# Designing a minibinder against a non-heme iron oxygenase ferredoxin subunit

The target was the ferredoxin subunit of a non-heme iron oxygenase from Alphaproteobacteria. The site covered part of a beta sheet and the neighboring loops, one of them rich in proline and phenylalanine.

Target sequence: MAQIEGAFQRVARADELAEGAQRLIEVAGQRLLLCRSEGQVFAVQNRCTHDHEQLAGGVVRKCTIVCPYHGARFSLKTGAPFGPPAFEPLDTFPVREIDGHIEVGTAPTGR

Starting 94-residue binder: MKYYVLIFKLKNEEEAKEALKEIEDSIELSEEVKKLYPLHYLKVIGNYVVQIWSDNGEEVDEEEVKKAKFPEYEVHVVDSEEEGLKIIEKVLNQ

Folding the sequences together gives this model.
Amino acid sequence: MAQIEGAFQRVARADELAEGAQRLIEVAGQRLLLCRSEGQVFAVQNRCTHDHEQLAGGVVRKCTIVCPYHGARFSLKTGAPFGPPAFEPLDTFPVREIDGHIEVGTAPTGR
Amino acid sequence: MKYYVLIFKLKNEEEAKEALKEIEDSIELSEEVKKLYPLHYLKVIGNYVVQIWSDNGEEVDEEEVKKAKFPEYEVHVVDSEEEGLKIIEKVLNQ
């Protein structure tokens, strides 16, 4: 199956994602977590790299997602872990807002 | 008890300072993690954010930590804060 790099998929209306809110989305067969923090929208893999549980349901605040299970903290901007218990970053995905909608790139940032 | 050295390379010093603030702010978002993994060192040096954390006996598998390398980010596991500071100095002086 051919991989489509740089392609974007429309996933939500911008006005449906409030500050601190999160929404599970599916992009190119991948479950991602869409989050709004400090006015910006981010998309990250939904699976915590520490415990492999879902990040959905965690705290979204100050451009950080906190895993609801063991409290691993990650940058929504870069995916970087903010200390133990996680040591592997999350995949992050490009996001843009166009015509009142949120679109997410189908390939991880830095690929 | 182990110490975990995290070294992040950012695009520039301004971004490193922003990252440091984000790390500081994140500590308050999980009280349980704050108690289990105390922070011992957090500093911006040039375009790097450098950190040393410890556990309180719940150690992470060192081999899994070593597998988690990427170009802008290093993690090292050591037995003391002093050893961690030496690693930071060595890495940043290359």

All structures and outcomes here were computed, and none came from an assay. Each round put mutations into the best binder so far, called the reference, and compared the result with it.

## Helix 1 and the sheet

Round 1 made p.Ser26Arg in helix 1, where serine lay against the target's Arg73 and Phe82. The variant was less likely to bind, by the model. Arginine kept Phe82 and hydrogen-bonded to the target's Thr64 and Lys62 backbone, but several contacts elsewhere disappeared. A long, positive side chain may fit poorly between the target's lysine and arginine.

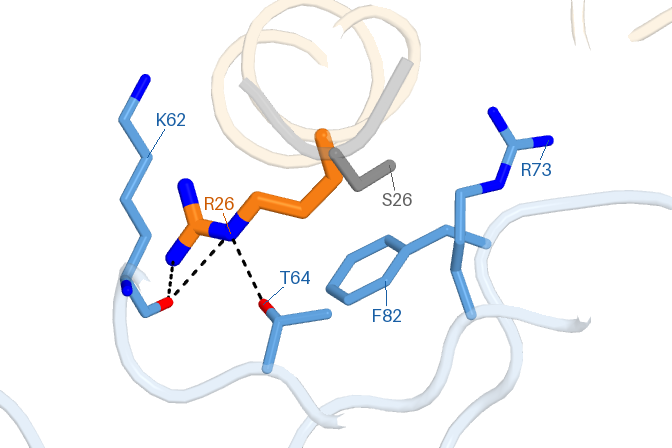
Binder p.Ser26Arg near target Lys62, Thr64, Arg73 and Phe82, with the old side chain gray, the new one orange and target residues blue. The close-ups each come from a single predicted structure, whose polar contacts are dashed; the text goes by what most predictions agree on, which may be fewer bonds.

Round 2 tried p.Ile27Leu/p.Gln51Met, in helix 1 and strand 3. The old residues only grazed the target's Arg73 and Gly83, respectively. The pair was computed to be about neutral. Leucine stayed just as peripheral and methionine made no lasting contact, so probably little was at stake.

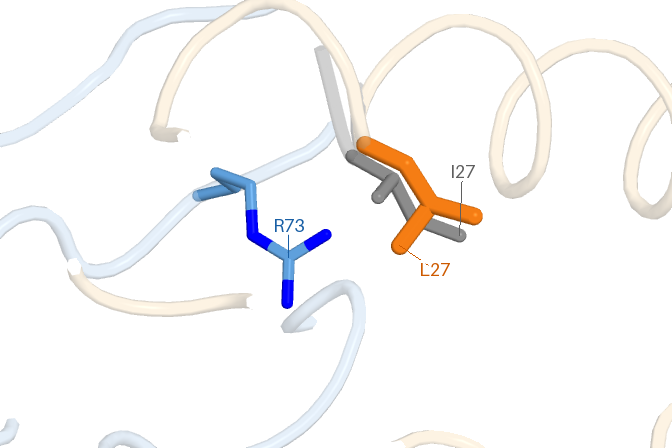
Binder p.Ile27Leu beside target Arg73.

Round 3 combined p.Ile27Val/p.Ala68Ser/p.Tyr73Phe. Ile27 skimmed the target's Arg73, and the loop residue Ala68 rested on its Phe87. Binder Tyr73, in strand 4, touched target Pro81 and Phe87 and hydrogen-bonded to the latter's backbone. Predicted binding hardly moved. Valine remained marginal, serine lost contact, and phenylalanine settled against target Ala80, Pro81 and Pro89, perhaps offsetting the lost bond.

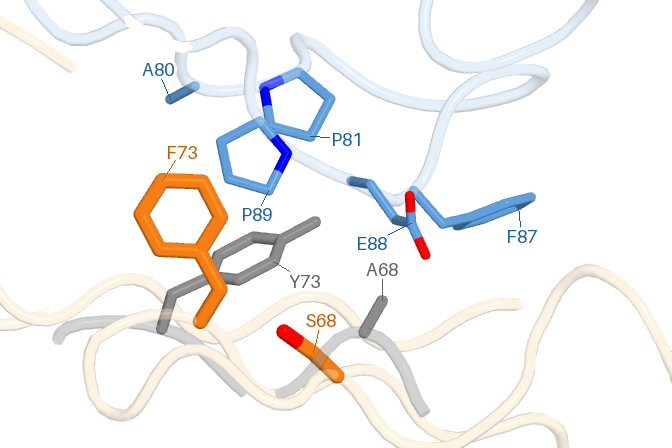
Binder p.Tyr73Phe/p.Ala68Ser near target Ala80, Pro81, Phe87 and Pro89.

## Around the target's Phe87

Round 4 introduced p.Val60Trp at a loop position that leaned on the target's Phe87. This was computed to be unfavorable. Tryptophan also reached target Pro84 and Pro85, but binder Tyr4 lost Pro84, and binder Tyr73 lost its hydrogen bond. The large ring seemingly gained contacts by displacing its neighbors.

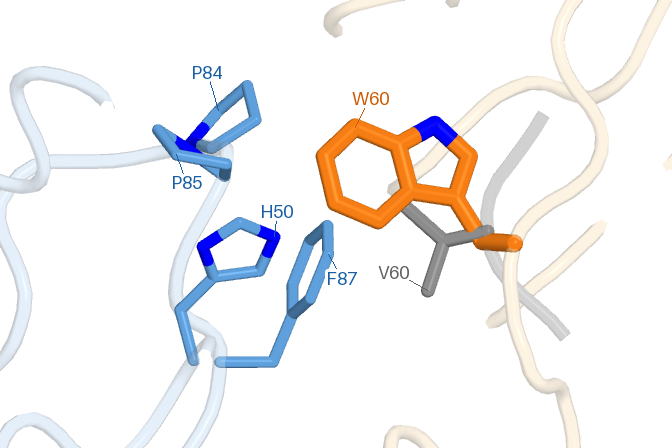
Binder p.Val60Trp with target Pro84, Pro85 and Phe87.

Round 5 tested p.Leu6Arg/p.Ile27Phe/p.Leu29Thr. Leu6, in strand 1, touched the target's Phe87, Ile27 brushed its Arg73, and Leu29, in helix 1, covered its Arg61, Thr64 and Val66. By the model, binding became far less likely, and no reliable complex emerged. Putting charged or polar groups in place of the leucines could have disrupted nonpolar packing, though no single mutation could be blamed.

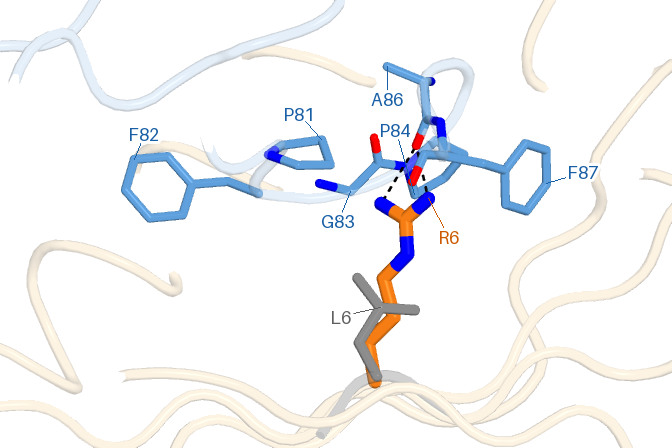
Binder p.Leu6Arg by the target loop from Pro81 to Phe87.

In round 6, p.Tyr73Lys replaced the binder tyrosine that met target Pro81 and Phe87. The variant was about as likely to bind as the reference, by the model. Lysine made no persistent contact, which suggested, along with round 3, that the tyrosine's ring and hydrogen bond were dispensable.

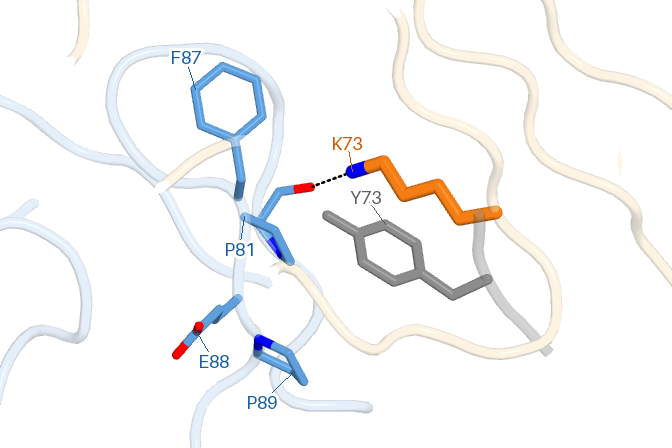
Binder p.Tyr73Lys near target Pro81, Phe87, Glu88 and Pro89.

## From Phe82 to the target's prolines

Round 7 made p.Ile23Trp/p.Ser26Tyr/p.Val65Tyr. In helix 1, Ile23 touched the target's Phe82, and Ser26 its Arg73 and Phe82. Val65, in helix 3, met its Phe87. The set was computed to be strongly unfavorable, and the binder could not be placed with confidence. So many added rings may have overfilled the interface, but their separate effects were unknown.

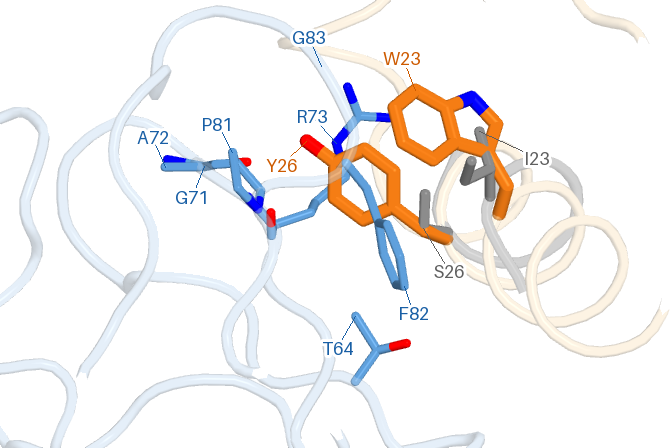
Binder p.Ser26Tyr/p.Ile23Trp laid onto the earlier design's pose, near target Thr64, Arg73 and Phe82.

Round 8 brought p.Val33Leu to helix 2, where valine sat against the target's Gly71 and Pro85. The model made this variant much less likely to bind. Leucine kept both partners and added target Arg73, which binder Ser26 lost. The position may require a short, beta-branched side chain, although the contacts hardly explained so large a drop.

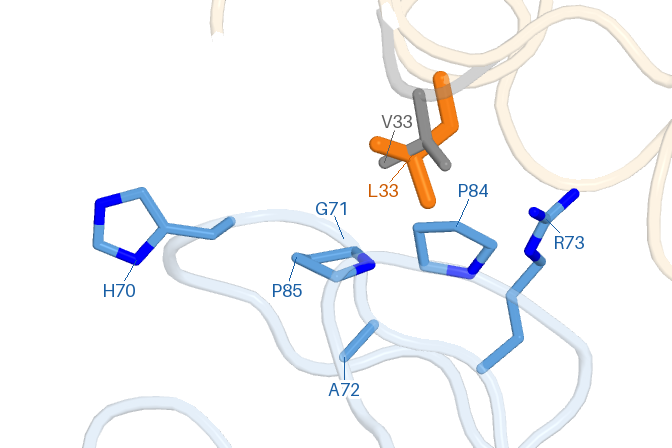
Binder p.Val33Leu among target Gly71, Arg73 and Pro85.

Round 9 tried p.Gln51Glu, at the strand 3 residue just within reach of the target's Gly83. It was computed to be favorable and became the reference. Glutamate was equally peripheral, while binder Ser30 gained contact with target Gly71. These shifts explained little. Since methionine had accompanied no change, the negative charge may have helped, possibly through longer-range attraction to the site's basic residues.

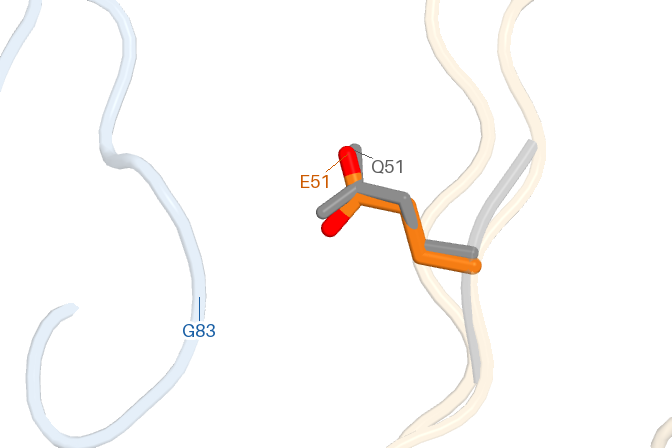
Binder p.Gln51Glu near target Gly83.

Round 10 made p.Tyr37Met in a loop, where tyrosine lay on the target's Pro84 and Pro85. Binding was far less likely, by the model. Methionine still touched both prolines, while binder Tyr4 lost Pro84 and Leu6 moved onto it. Aromatic faces stack well against proline rings, and a flexible chain was probably a poor substitute.

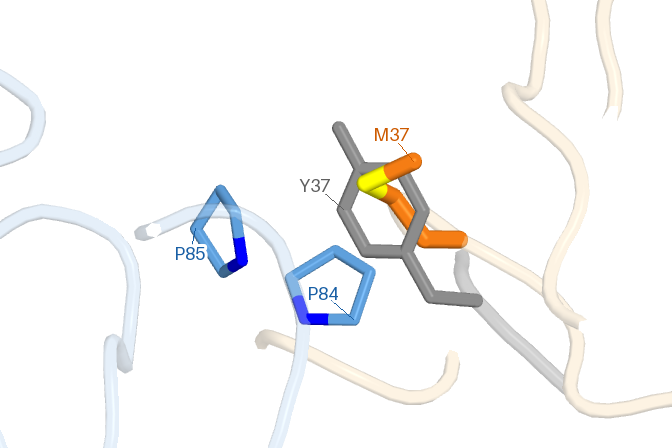
Binder p.Tyr37Met against target Pro84 and Pro85.

Round 11 combined p.Leu36Ser/p.Val60Ile/p.Glu72Gly. Val60 touched the target's Phe87, whereas Leu36 in helix 2 and Glu72 in a loop had no stable partners. The combination was more likely to bind, by the model, and was carried forward. Isoleucine spanned target Pro85 and Phe87, while serine and glycine stayed clear. Modest growth may have filled space that tryptophan overfilled, but that mutation was never isolated.

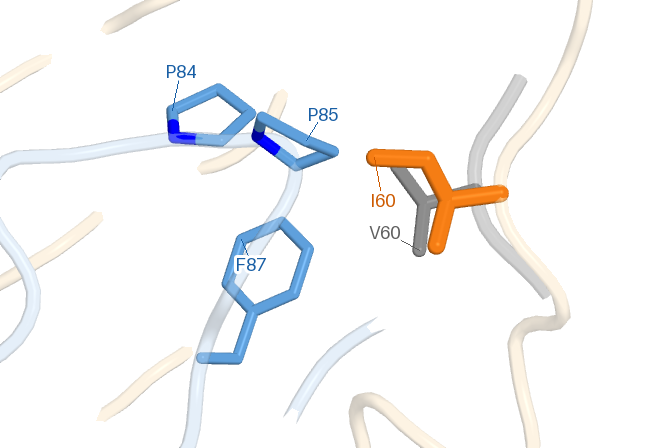
Binder p.Val60Ile with target Pro84, Pro85 and Phe87.

## The target's strand face and binder helix 2

Round 12 paired p.Leu29Ile/p.Leu39Pro. Leu29 covered the target's Arg61, Thr64 and Val66, and the loop residue Leu39 had no regular contact. The pair was computed to be unfavorable. Isoleucine exchanged Thr64 for target Val59, and proline stayed off the target. Either altered helix packing or a stiffened loop could have been responsible.

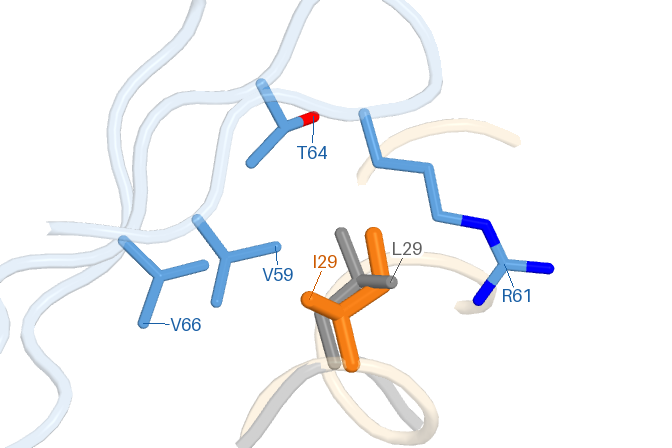
Binder p.Leu29Ile facing target Val59, Arg61, Thr64 and Val66.

Round 13 tested p.Leu29Ile/p.Tyr37Met/p.Trp53Tyr. Leu29 had the same partners, Tyr37 lay on target Pro84 and Pro85, and Trp53, in strand 3, met target Gly83 and Pro84. This variant was much less likely to bind, by the model. Isoleucine shifted as before, methionine held only Pro84, and the new tyrosine added a hydrogen bond to target Arg73. Given round 10, losing Tyr37 was the likeliest cause.

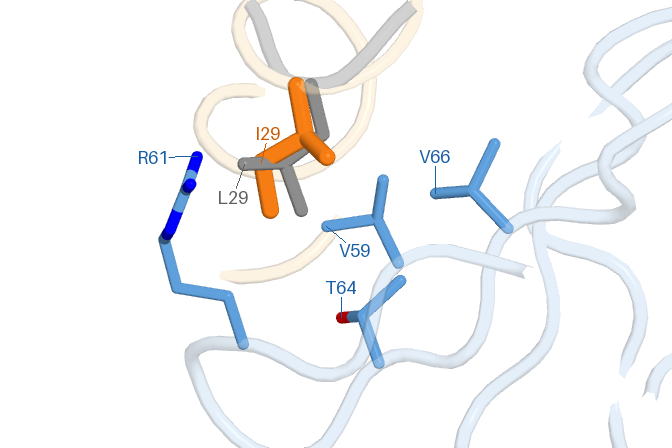
Binder p.Leu29Ile near target Val59, Arg61, Thr64 and Val66.

Round 14 made p.Lys34Gly at a helix 2 position with no sustained target contact. The computed effect was unfavorable. Glycine made no contact either, but binder Val33 lost target Arg73 and Ile60 lost Pro85, while binder Glu32 traded His70 for a salt bridge to Arg61. Glycine tends to destabilize helices and may have loosened this one.

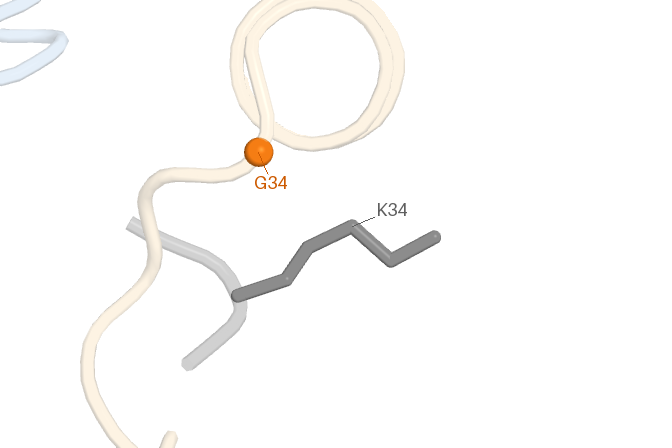
Binder p.Lys34Gly, with the old binder laid onto the new pose and no target residue close enough to draw.

Round 15 tried p.Val33Thr/p.Tyr73Phe. In the current reference, Val33 touched the target's Arg73, and binder Tyr73 hydrogen-bonded to the target's Phe87 backbone. The model found the pair more likely to bind, making it the new reference. Threonine hydrogen-bonded to target Arg73 and the Gly71 backbone, while phenylalanine only skimmed Phe87. Threonine probably mattered more, since it added a hydroxyl to valine's shape and earlier changes at binder position 73 had looked neutral.

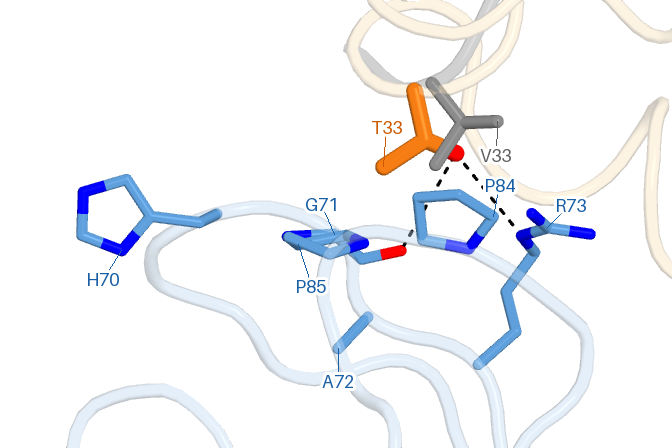
Binder p.Val33Thr among target His70, Gly71, Arg73 and Pro85.

## Helix 1, strand 3 and the rim

Round 16 combined p.Glu18Ala/p.Ile23Thr/p.Ala68Val. Glu18, in helix 1, formed a salt bridge with the target's Lys77, Ile23 touched its Phe82, and Ala68 its Phe87. Together they were computed to be unfavorable. The salt bridge vanished, threonine scarcely reached Phe82, and valine added target Glu88. The losses along helix 1 plausibly outweighed that extra contact.

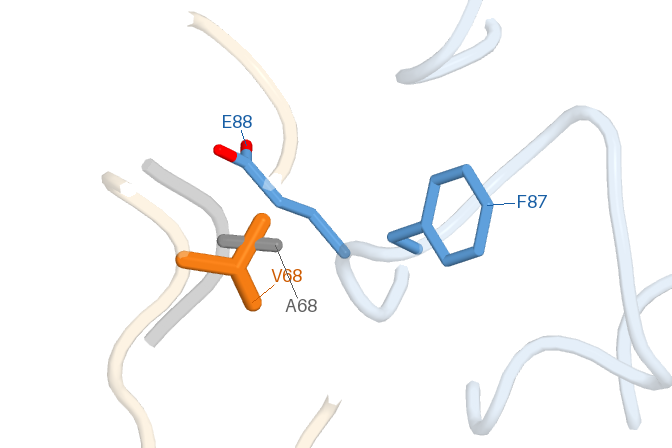
Binder p.Ala68Val beside target Phe87 and Glu88.

In round 17, p.Trp53Ala removed a ring that now touched the target's Arg73, Gly83 and Pro84. By the model, the chance of binding was little changed, and tryptophan was retained. Alanine kept only Pro84, but binder Leu6 picked up Gly83 and Ser30 hydrogen-bonded to the target's Gly71 backbone, perhaps compensating.

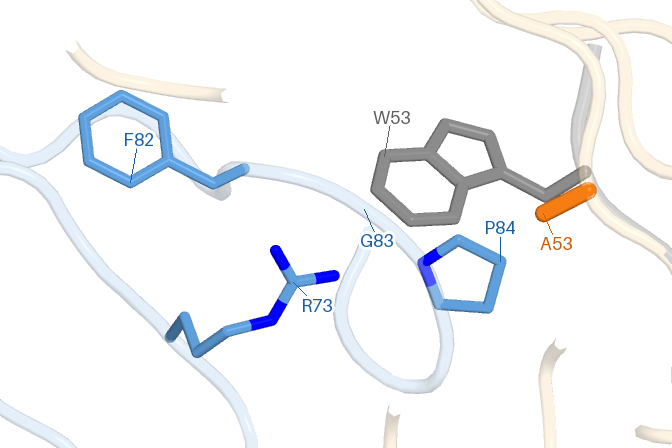
Binder p.Trp53Ala near target Arg73, Phe82, Gly83 and Pro84.

Round 18 made p.Glu64Gln in helix 3, where glutamate had no consistent partner. It was computed to be roughly neutral and was not kept. Glutamine touched the target's His50 and hydrogen-bonded to its backbone, but an exposed bond competes with water and may have added little.

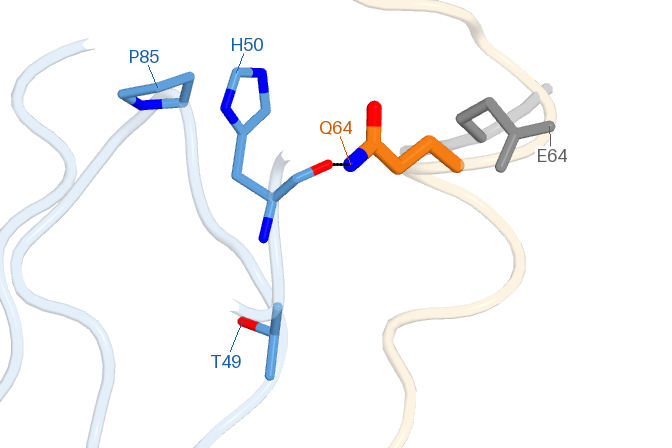
Binder p.Glu64Gln near target Thr49, His50 and Pro85.

Round 19 tested p.Tyr4Gln/p.Glu22Phe/p.Phe73Tyr. Tyr4, in strand 1, lay on the target's Pro84 and Phe87. Glu22, in helix 1, touched its Phe82 and paired with its Lys77, and binder Phe73 grazed Phe87. The set was computed to be highly unfavorable. Glutamine and the restored tyrosine made only glancing contacts, Phe22 met target Thr64 instead, and binder Thr33 lost its bond to Arg73. Losing the Tyr4 ring, the salt bridge or both was the probable cause.

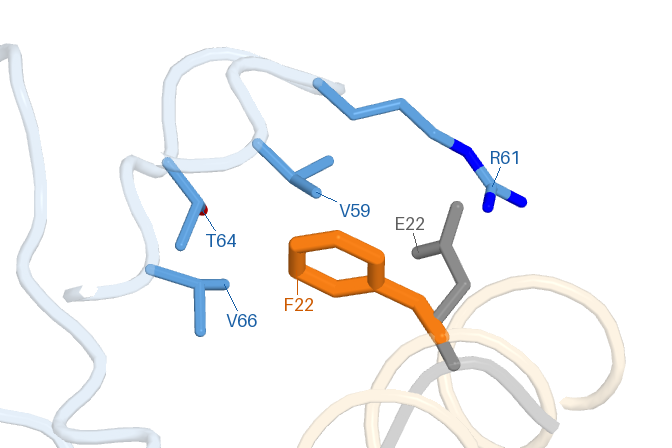
Binder p.Glu22Phe, with the old binder laid onto the new pose, near target Val59, Arg61, Thr64 and Val66.

## The resulting complex

The best design came from round 15 and carried p.Val33Thr/p.Leu36Ser/p.Gln51Glu/p.Val60Ile/p.Glu72Gly/p.Tyr73Phe. By the model, it was far more likely to bind than the starting binder, and its interface was predicted with confidence.

Final sequence: MKYYVLIFKLKNEEEAKEALKEIEDSIELSEETKKSYPLHYLKVIGNYVVEIWSDNGEEIDEEEVKKAKFPGFEVHVVDSEEEGLKIIEKVLNQ

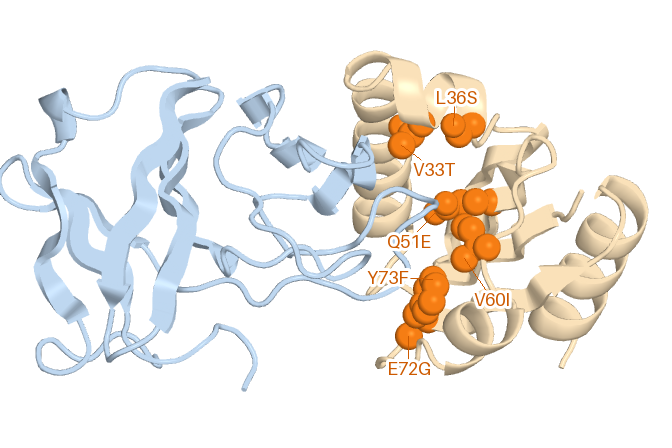
The whole final complex, with the target pale blue, the binder pale orange and side chains that differ from the start as orange spheres.

## What the target wants from a binder

The predictions favored a nonpolar cradle for the target's Pro84, Pro85 and Phe87. The clearest case was for a ring at binder position 37, as in tyrosine. Tyr4, Leu6, Ile60, Val65, Ala68 and Val75 completed the cradle, with position 60 suited to a medium aliphatic side chain.

Near the target's Gly71 and Arg73, they favored small hydroxyl-bearing binder residues, Ser26 and Thr33, and they preferred glutamate at binder position 51. Keeping Leu29 on the target's strands, Ile23 on its Phe82, and Glu18 and Glu22 by its Lys77 also looked preferable, though these were only changed in combinations. Binder positions 53, 64 and 73 appeared tolerant.

The predictions argued against extra bulk at binder positions 26 and 33, tryptophan at 60, methionine at 37 and glycine at 34 within helix 2. New contacts alone were a poor guide, especially when they came at the expense of neighboring ones.